# Substitutions in a minibinder designed against PurS

The target was PurS, a subunit of phosphoribosylformylglycinamidine synthase from Enterococcaceae: MYHVNVYVSYKESILDPQVEVITKAMNRLGFGQIEKLKLGKQFDFELAGTSIEEVEIAANQLCDQLLANINMESYRIHITEVN

The starting binder had 84 residues: GKLYAYVWLSPIFDEDSDSSIITFEFELEIEDDDGNVEIYYITFDVDENGNISNPTLDRDEPLQDEVIDDFLEVFRYWYPDFIR

Backbone model:
């Protein structure tokens, strides 16, 4: 059993208009002056598999087909074995 | 100093809760130039009809309506199937 952690955000070359919305909101919360903000989605789930390589393939397929719009977004996957 | 923020929206599943309500969470990670990190959470519940309730921030300060509206705008953009 493997724990899979996925982060999805707009590709670096694509302007995400929601970043400006959240930056304004964060400044109103009074944290100080936000110079740069990264905004995205996060998912945690478990996958069964016989090896980390098998799970990595399945996780990439899930991201390509469901979790990310591959035309506009990129994703990063972290996999940890659960004993 | 300069502040860098990382904001991640995720669904939070509670095995003990009514399955018709899903909690969503914005994790607000704020890093300064010295590498110090503070983490805060904005959470809210979404029912089966798309009604949003209980927006909270895990700070002592109340959430401003304008802040709530901005975060919910992003939620509706990313999870449009929850809006009816």
């Amino acid at each position: 059993m493997y724990h899979v952690n996925v982060y999805v955000s707009y590709k670096e070359s694509i302007l995400d208009p929601q970043v400006e919305v959240i930056t304004k909101a964060m400044n109103r919360l009074g944290f100080g002056q936000i110079e740069k903000l990264k905004l995205g989605k996060q998912f945690d789930f478990e996958l069964a598999g016989t090896s980390i390589e098998e799970v990595e393939i399945a996780a990439n397929q899930l991201c390509d087909q469901l979790l990310a719009n591959i035309n506009m977004e990129s994703y990063r996957i972290h996999i940890t074995e659960v004993n | 100093g300069k502040l860098y923020a990382y904001v991640w929206l995720s669904p939070i599943f509670d095995e003990d809760s009514d399955s018709s309500i899903i909690t969503f969470e914005f994790e607000l990670e704020i890093e300064d130039d010295d590498g110090n990190v503070e983490i805060y959470y904005i959470t809210f519940d979404v029912d089966e009809n798309g009604n949003i309730s209980n927006p909270t921030l895990d700070r002592d300060e109340p959430l401003q309506d304008e802040v709530i509206d901005d975060f919910l705008e992003v939620f509706r953009y990313w999870y449009p199937d929850f809006i009816r």

The site comprised an exposed target strand around Lys36 to Gln42, a helix spanning Gln18 to Leu29, and the connecting loop containing Phe31. The binder's first strand paired with the target strand, while its helix lay against the target helix. All structures and outcomes were computational predictions, with nothing measured in the laboratory. Each design was built from and compared with the incumbent, the highest-ranked sequence up to that point.

## 1. Binder positions 9, 30 and 73

The first design combined p.Leu9Val, p.Ile30Leu and p.Glu73Pro. Binder Leu9 had formed backbone hydrogen bonds with target Gly40 and Gln42, Ile30 had touched target Met26 and Phe31, and Glu73 had met target Val21.

The modelled interface deteriorated, and the starting sequence was kept. Val9 preserved the strand pairing and Pro73 still reached target Val21, but Leu30 lost target Met26. That loss may have mattered, as may placing proline, which lacks a backbone hydrogen-bond donor, in a helix.

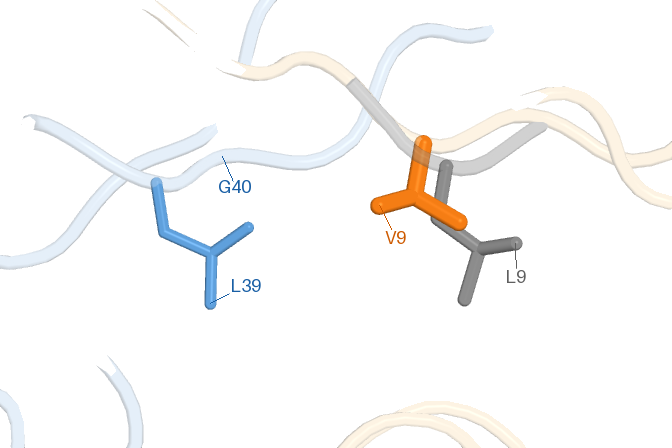
Binder p.Leu9Val near target Leu39 and Gly40, with the old side chain gray, the new one orange and target residues blue. Here and below, any dashes link polar atoms that lie close in one sampled model; the description keeps to bonds found in a majority of the models.

## 2. Binder positions 40 and 78

Design 2 carried p.Tyr40Ile and p.Trp78Tyr. The binder's Tyr40 had rested on target Phe31, and its helical Trp78 had covered target Leu39, Gly40 and Lys41.

This design came out ahead in the prediction and became the incumbent. Both replacements retained those contacts, Tyr78 added a hydrogen bond to target Asp16, and binder Leu3 and Glu38 now also touched target Phe31. A tyrosine hydroxyl suits a carboxylate partner, although the smaller Ile40 could equally have helped by letting neighbours approach.

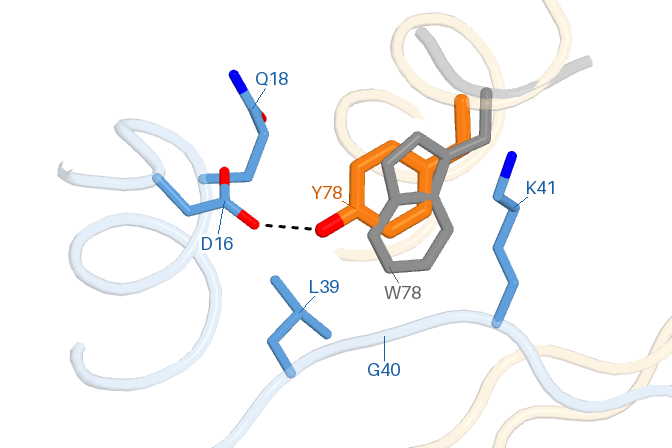
Binder p.Trp78Tyr with target Asp16, Gln18, Leu39, Gly40 and Lys41.

## 3. Binder positions 40, 59 and 78

Here p.Ile40Tyr and p.Tyr78Trp restored the original residues, alongside p.Arg59Thr. Ile40 had touched target Phe31, and Tyr78 had bonded to target Asp16. Arg59 had contacted target Phe31 and hydrogen-bonded to the backbone of target Leu29.

The design ranked lower and was discarded. The bond to target Asp16 disappeared, and Thr59 made no persistent contact, probably being too short. The result was consistent with design 2, but the extra substitution confounded the comparison.

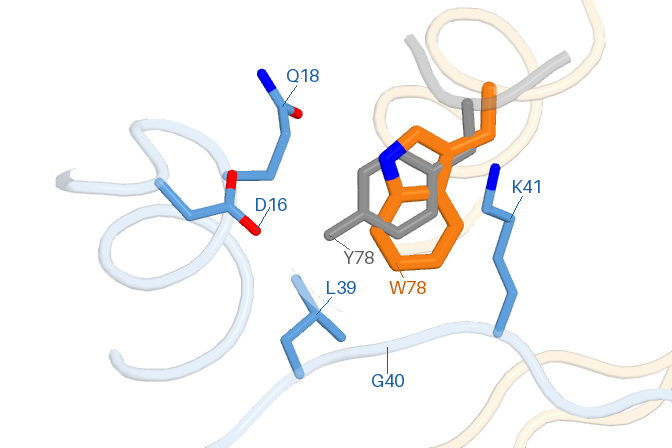
Binder p.Tyr78Trp with target Asp16, Gln18 and Leu39 to Lys41.

## 4. Binder positions 28, 30 and 57

The substitutions were p.Leu28Tyr, p.Ile30Val and p.Leu57Phe. Binder Leu28 and Ile30 had shared target Met26, Ile30 had also met target Phe31, and Leu57 had only grazed target Leu29.

Together they were predicted to destabilize the complex strongly, so design 2 remained the incumbent. Tyr28 additionally reached target Ile22 and Phe57 engaged target Leu29, but Val30 lost target Met26, and the backbone bond from binder Leu3 to target Gln33 broke. The two new rings may have crowded a surface better fitted by aliphatic side chains.

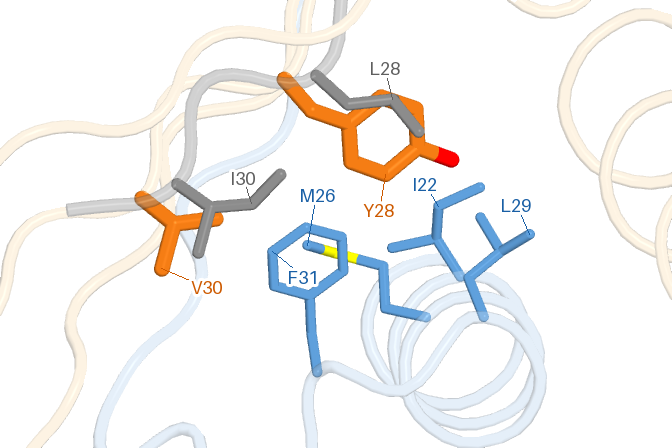
Binder p.Leu28Tyr and p.Ile30Val with target Ile22, Met26, Leu29 and Phe31.

## 5. Binder positions 3 and 66

Design 5 paired p.Leu3Gln with p.Glu66Gly. Leu3 had touched target Phe31 and Ile34 and formed backbone bonds with target Gln33 and Glu35, while Glu66 had lain against target Arg28.

The ranking was essentially unchanged, and neither substitution was retained. Gln3 kept the leucine's contacts and added a hydrogen bond to the backbone of target Gln33, whereas Gly66 almost lost target Arg28. These effects may have cancelled, or both may have been small.

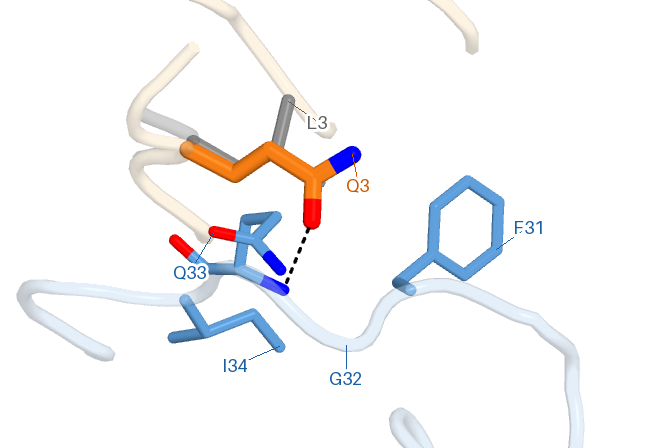
Binder p.Leu3Gln with target Phe31, Gly32, Gln33 and Ile34.

## 6. Binder positions 6, 17 and 64

Next came p.Tyr6Glu, p.Ser17Leu and p.Gln64Lys. Binder Tyr6 had contacted target Lys38, Gln64 had bonded to the backbone of target Arg28, and Ser17 had no regular partner.

The design came out level in the prediction, leaving the incumbent in place. Glu6 only brushed target Lys38 despite their opposite charges, and neither Leu17 nor Lys64 engaged the target. The surrendered contacts therefore appeared dispensable.

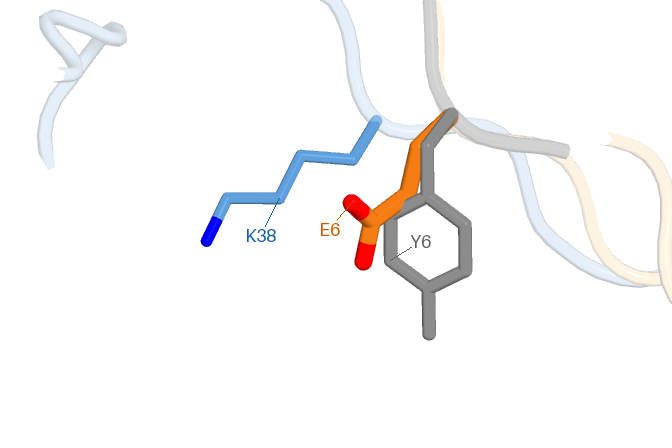
Binder p.Tyr6Glu beside target Lys38.

## 7. Binder positions 5, 8 and 10

The binder's first strand received p.Ala5Leu, p.Trp8Tyr and p.Ser10Asn. Ala5 had paired with target Lys36 and Lys38 and touched target Leu37. Trp8 had spanned target Tyr7, Ser9, Lys38 and Gly40 to Gln42, and Ser10 had hydrogen-bonded to target Gln42.

The modelled interface deteriorated sharply, and the design was dropped. Tyr8 retained only target Tyr7, and Asn10 lost the hydrogen bond. Leu5 gained target Met26 and Ile34, but binder Val7 lost target Ile22 and Leu37. Removing the broad indole and crowding position 5 were both plausible causes.

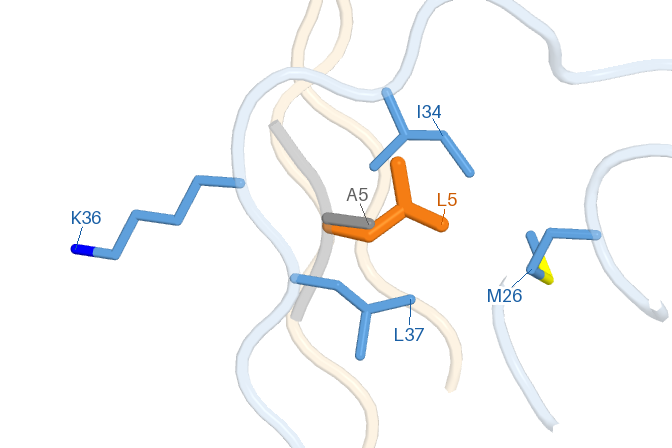
Binder p.Ala5Leu with target Met26, Ile34, Lys36 and Leu37.

## 8. Binder positions 3, 20 and 61

This design combined p.Leu3Gln with p.Ser20Gly and p.Glu61Asn. Binder Leu3 had lain against target Phe31 and Ile34, while the loop residues Ser20 and Glu61 had no lasting target contacts.

It ranked higher and replaced the incumbent. Gln3 again bonded to the backbone of target Gln33, and Gly20 made no contact. Asn61 touched target Leu29 and took over from binder Gln64 in bonding to the backbone of target Arg28, while binder Leu57 and Leu63 closed in on target Leu29 and Arg28, respectively. Since Gln3 had brought no net gain in design 5, the Asn61 amide, able to donate a hydrogen bond at the helix end, was the likelier contributor.

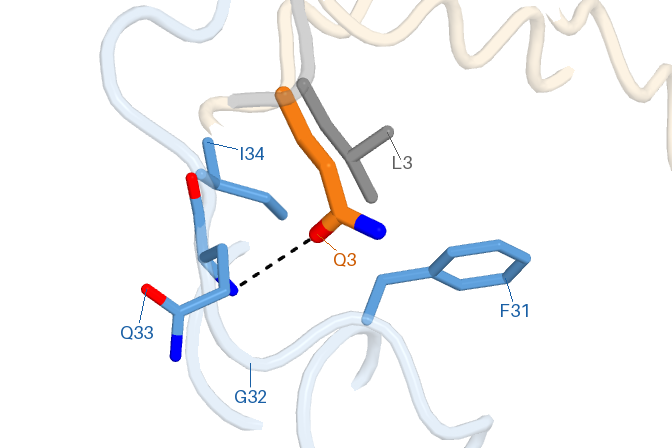
Binder p.Leu3Gln beside the target segment from Phe31 to Ile34.

## 9. Binder positions 3 and 6

Design 9 introduced p.Gln3Leu and p.Tyr6Glu. Gln3 had supplied a side-chain bond to the backbone of target Gln33, and Tyr6 had touched target Lys38.

The modelled interface held steady, and design 8 stayed the incumbent. Leu3 gave up that bond but kept the strand pairing, and Glu6 again made only marginal contact. Neither replaced side chain seemed essential.

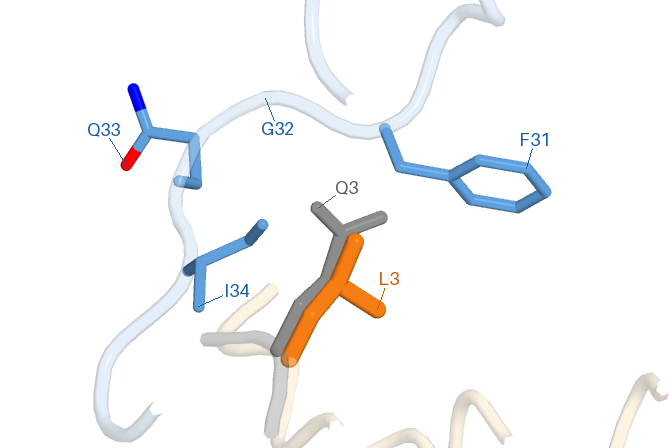
Binder p.Gln3Leu with target Phe31, Gly32, Gln33 and Ile34.

## 10. Binder positions 57 and 70

The pair tested was p.Leu57Tyr and p.Asp70Leu. Binder Leu57 had rested on target Leu29, and Asp70 had touched target Val21 and Ala25 and formed a salt bridge with target Arg28.

This design fell far behind in the prediction and was rejected. Tyr57 contacted target Phe31 instead of Leu29. Leu70 met target Ala25 and Leu29 but lost Val21 and the salt bridge. The lost charge pairing was a likely cost, though design 4 had also fared badly with a ring at position 57.

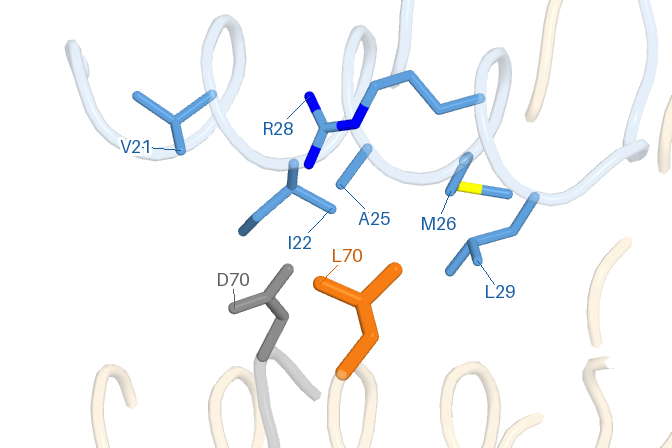
Binder p.Asp70Leu with target Val21, Ala25, Arg28 and Leu29.

## 11. Binder positions 9, 70 and 71

Design 11 carried p.Leu9Ala, p.Asp70Asn and p.Phe71Trp. Leu9 had paired with the target strand, Asp70 had formed the salt bridge to target Arg28, and Phe71 had lain against target Ile22 and Ala25.

It ranked much lower and was not kept. Ala9 preserved the pairing, but Asn70 offered target Arg28 only a neutral hydrogen bond, and Trp71 exchanged target Ile22 for Met26. Weaker electrostatics and an oversized ring between the helices could each have contributed.

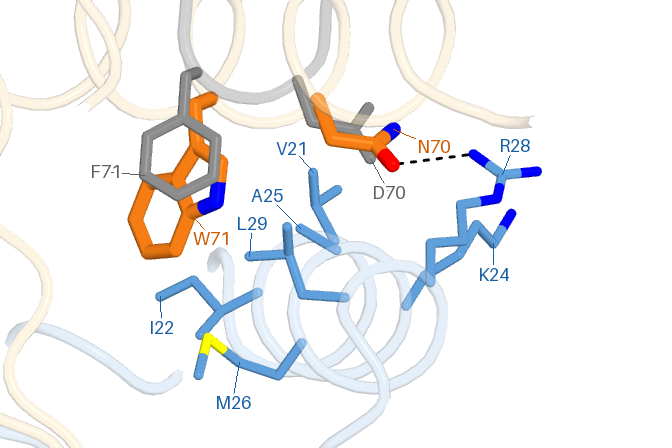
Binder p.Asp70Asn and p.Phe71Trp with target Val21, Ile22, Ala25, Met26 and Arg28.

## 12. Binder positions 3, 72 and 77

The substitutions were p.Gln3Leu, p.Leu72Ile and p.Tyr77Asp. Binder Gln3 had bonded to target Gln33, Leu72 had no consistent partner, and Tyr77 had touched target Gln18 and hydrogen-bonded to target Tyr10.

No appreciable change in stability was predicted, and the incumbent stood. Leu3 kept its backbone bonds and Ile72 remained out of contact. Asp77 lost target Tyr10 but retained Gln18, which binder Tyr78 now also reached, suggesting that position 77 did not require a ring.

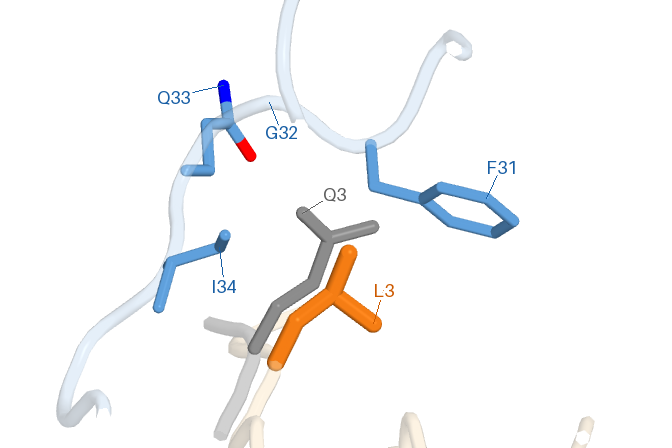
Binder p.Gln3Leu near target Phe31 to Ile34.

## 13. Binder positions 6, 61 and 71

Design 13 combined p.Tyr6Leu, p.Asn61Gln and p.Phe71Arg. Tyr6 had touched target Lys38, Asn61 had engaged target Arg28 and Leu29, and Phe71 had covered target Ile22 and Ala25.

The design came out far behind in the prediction and was discarded. No reliable binding arrangement emerged, so new contacts could not be assigned. Placing charged arginine against a nonpolar patch was the most plausible cause, although it was not tested alone.

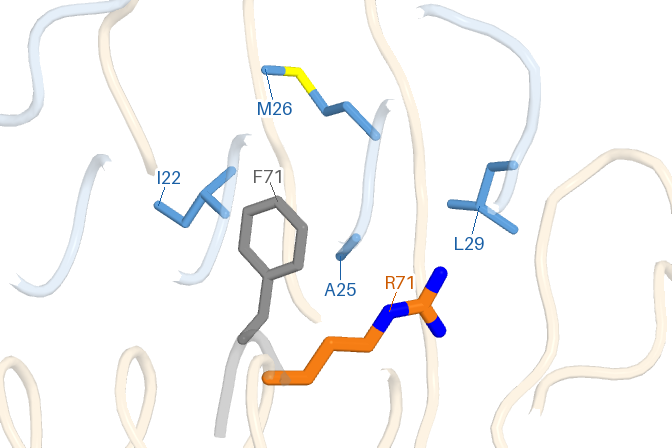
Binder p.Phe71Arg with target Ile22, Ala25, Met26 and Leu29.

## 14. Binder positions 7, 11 and 28

This design contained p.Val7Gly, p.Pro11Leu and p.Leu28Asn. Binder Val7 had touched target Leu37 and Leu39, Pro11 had met target Phe43, and Leu28 had met target Met26.

The set was predicted to destabilize the complex severely and was not carried forward. All those side-chain contacts vanished, although Gly7 kept its backbone bonds to target Lys38 and Gly40. Binder Gln3 also lost its bonds to target Gln33. Strand pairing apparently needed hydrophobic support, and glycine is itself a poor strand former.

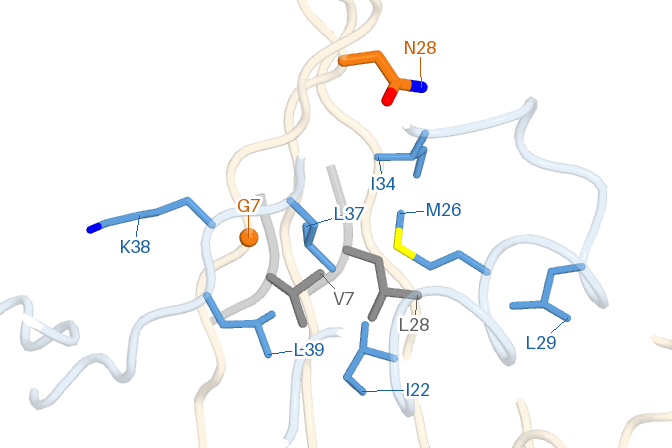
Binder p.Val7Gly and p.Leu28Asn with target Ile22, Met26, Ile34, Leu37 and Leu39.

## 15. Binder positions 2 and 79

Design 15 paired p.Lys2Leu with p.Tyr79Phe. Lys2 had contacted target Glu35, and Tyr79 had contacted target Lys41.

It ranked alongside the incumbent, which was retained. Both contacts persisted, and Phe79 also reached target Phe43. Neither the lysine's charge nor the tyrosine's hydroxyl appeared important.

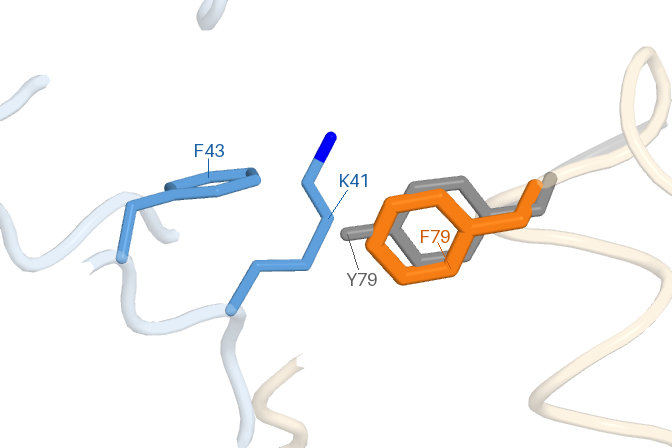
Binder p.Tyr79Phe with target Lys41 and Phe43.

## 16. Binder positions 3, 9 and 79

The next set was p.Gln3Trp, p.Leu9Asn and p.Tyr79Gln. Binder Gln3 had touched target Phe31, Gln33 and Ile34, Leu9 had paired with target Gly40 and Gln42, and Tyr79 had lain against target Lys41.

The modelled interface deteriorated greatly, so design 8 remained. Trp3 lost the side-chain contacts with target Gln33, Asn9 kept the pairing, and Gln79 scarcely reached target Lys41. Losing the ring at position 79 may have mattered. Every design replacing Leu9 had ranked lower despite retaining its backbone bonds, a pattern its contacts did not explain.

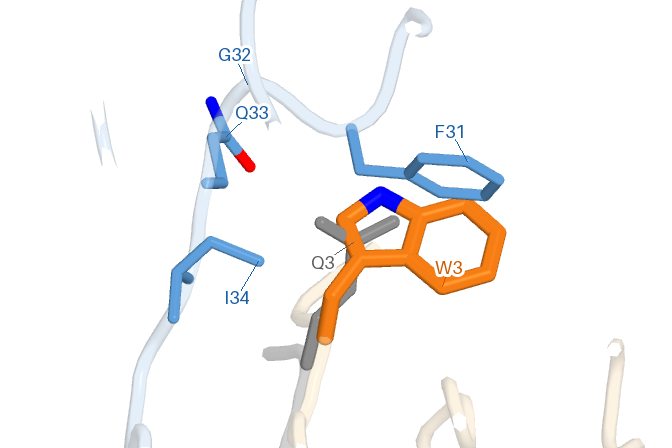
Binder p.Gln3Trp with target Phe31, Gly32, Gln33 and Ile34.

## 17. Binder positions 1, 26 and 77

Design 17 carried p.Gly1Ser, p.Phe26Trp and p.Tyr77Asp. Gly1 had grazed target Gln33, Phe26 had made no sustained target contact, and Tyr77 had engaged target Tyr10 and Gln18.

The modelled interface improved, making this the incumbent. Ser1 remained peripheral and Asp77 behaved as before, while Trp26 reached target Leu39 and binder Ser10 gained a bond to the backbone of target Gln42. Because Asp77 had given no net benefit in design 12, the larger indole bridging a hydrophobic gap was the most likely explanation.

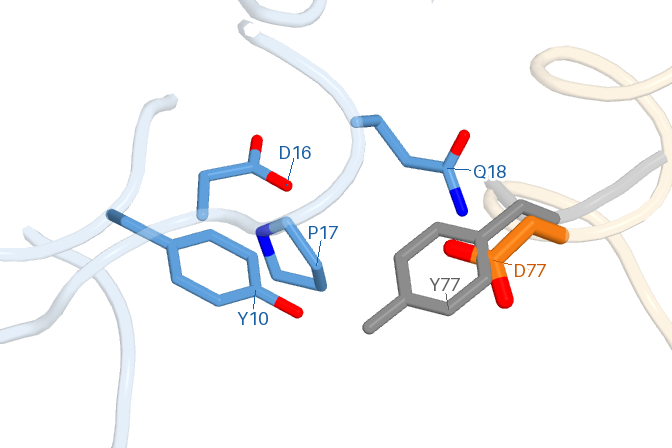
Binder p.Tyr77Asp with target Tyr10, Asp16, Pro17 and Gln18.

## 18. Binder positions 38 and 79

This design combined p.Glu38Arg and p.Tyr79Ile. The binder's Glu38 had touched target Phe31, and its Tyr79 had touched target Lys41.

It ranked far lower and was rejected. Arg38 kept its contact, but Ile79 left target Lys41, which instead met binder Asp81, through a salt bridge, and Phe82. Binder Asn61 also lost target Arg28 and Leu29. Either the missing ring or the charge reversal could have unsettled the interface.

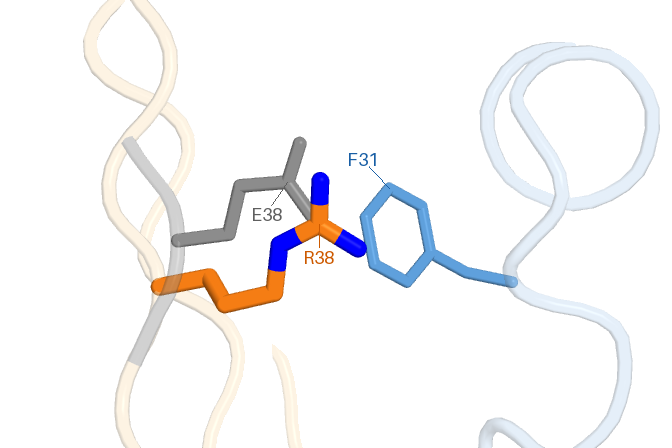
Binder p.Glu38Arg beside target Phe31.

## The resulting binder and the target's preferences

Design 17 was the best overall, ranking far above the start with a confidently predicted interface. It retained p.Gly1Ser, p.Leu3Gln, p.Ser20Gly, p.Phe26Trp, p.Tyr40Ile, p.Glu61Asn, p.Tyr77Asp and p.Trp78Tyr.

Its sequence was: SKQYAYVWLSPIFDEDSDSGIITFEWELEIEDDDGNVEIIYITFDVDENGNISNPTLDRDNPLQDEVIDDFLEVFRDYYPDFIR

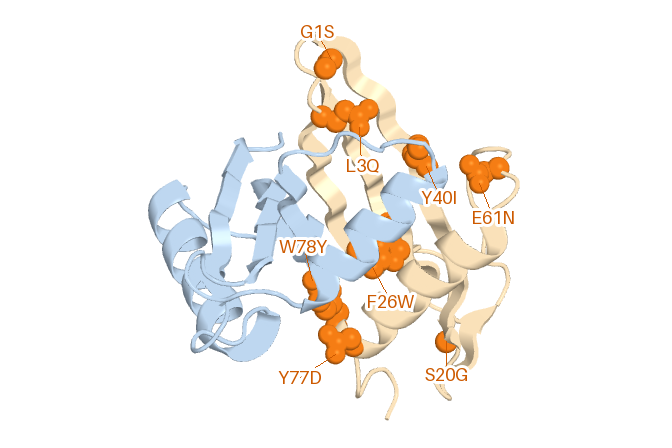
The final complex, with the target pale blue, the binder pale orange and side chains differing from the start as orange spheres.

Because substitutions were always made together, individual preferences remained inferences. The predictions favored a binder strand paired through positions 3, 5, 7 and 9, with small Ala5, hydrophobic Val7 and Leu9, and broad Trp8 lying across the target sheet. They favored aliphatic binder residues at 28, 30, 40 and 57 around target Met26, Leu29 and Phe31, with binder Phe71 against target Ile22 and Ala25 and binder Trp26 reaching target Leu39.

The preferred polar contacts joined binder Asp70 to target Arg28, binder Asn61 to that arginine's backbone, and binder Tyr78 to target Asp16. An aromatic ring at binder position 79 suited target Lys41, while binder positions 2, 6, 64, 66 and 77 appeared tolerant. The predictions disfavored designs that added bulk at binder positions 5, 28, 57 or 71, put charge at 71, neutralized Asp70, or stripped hydrophobic side chains from the paired strand.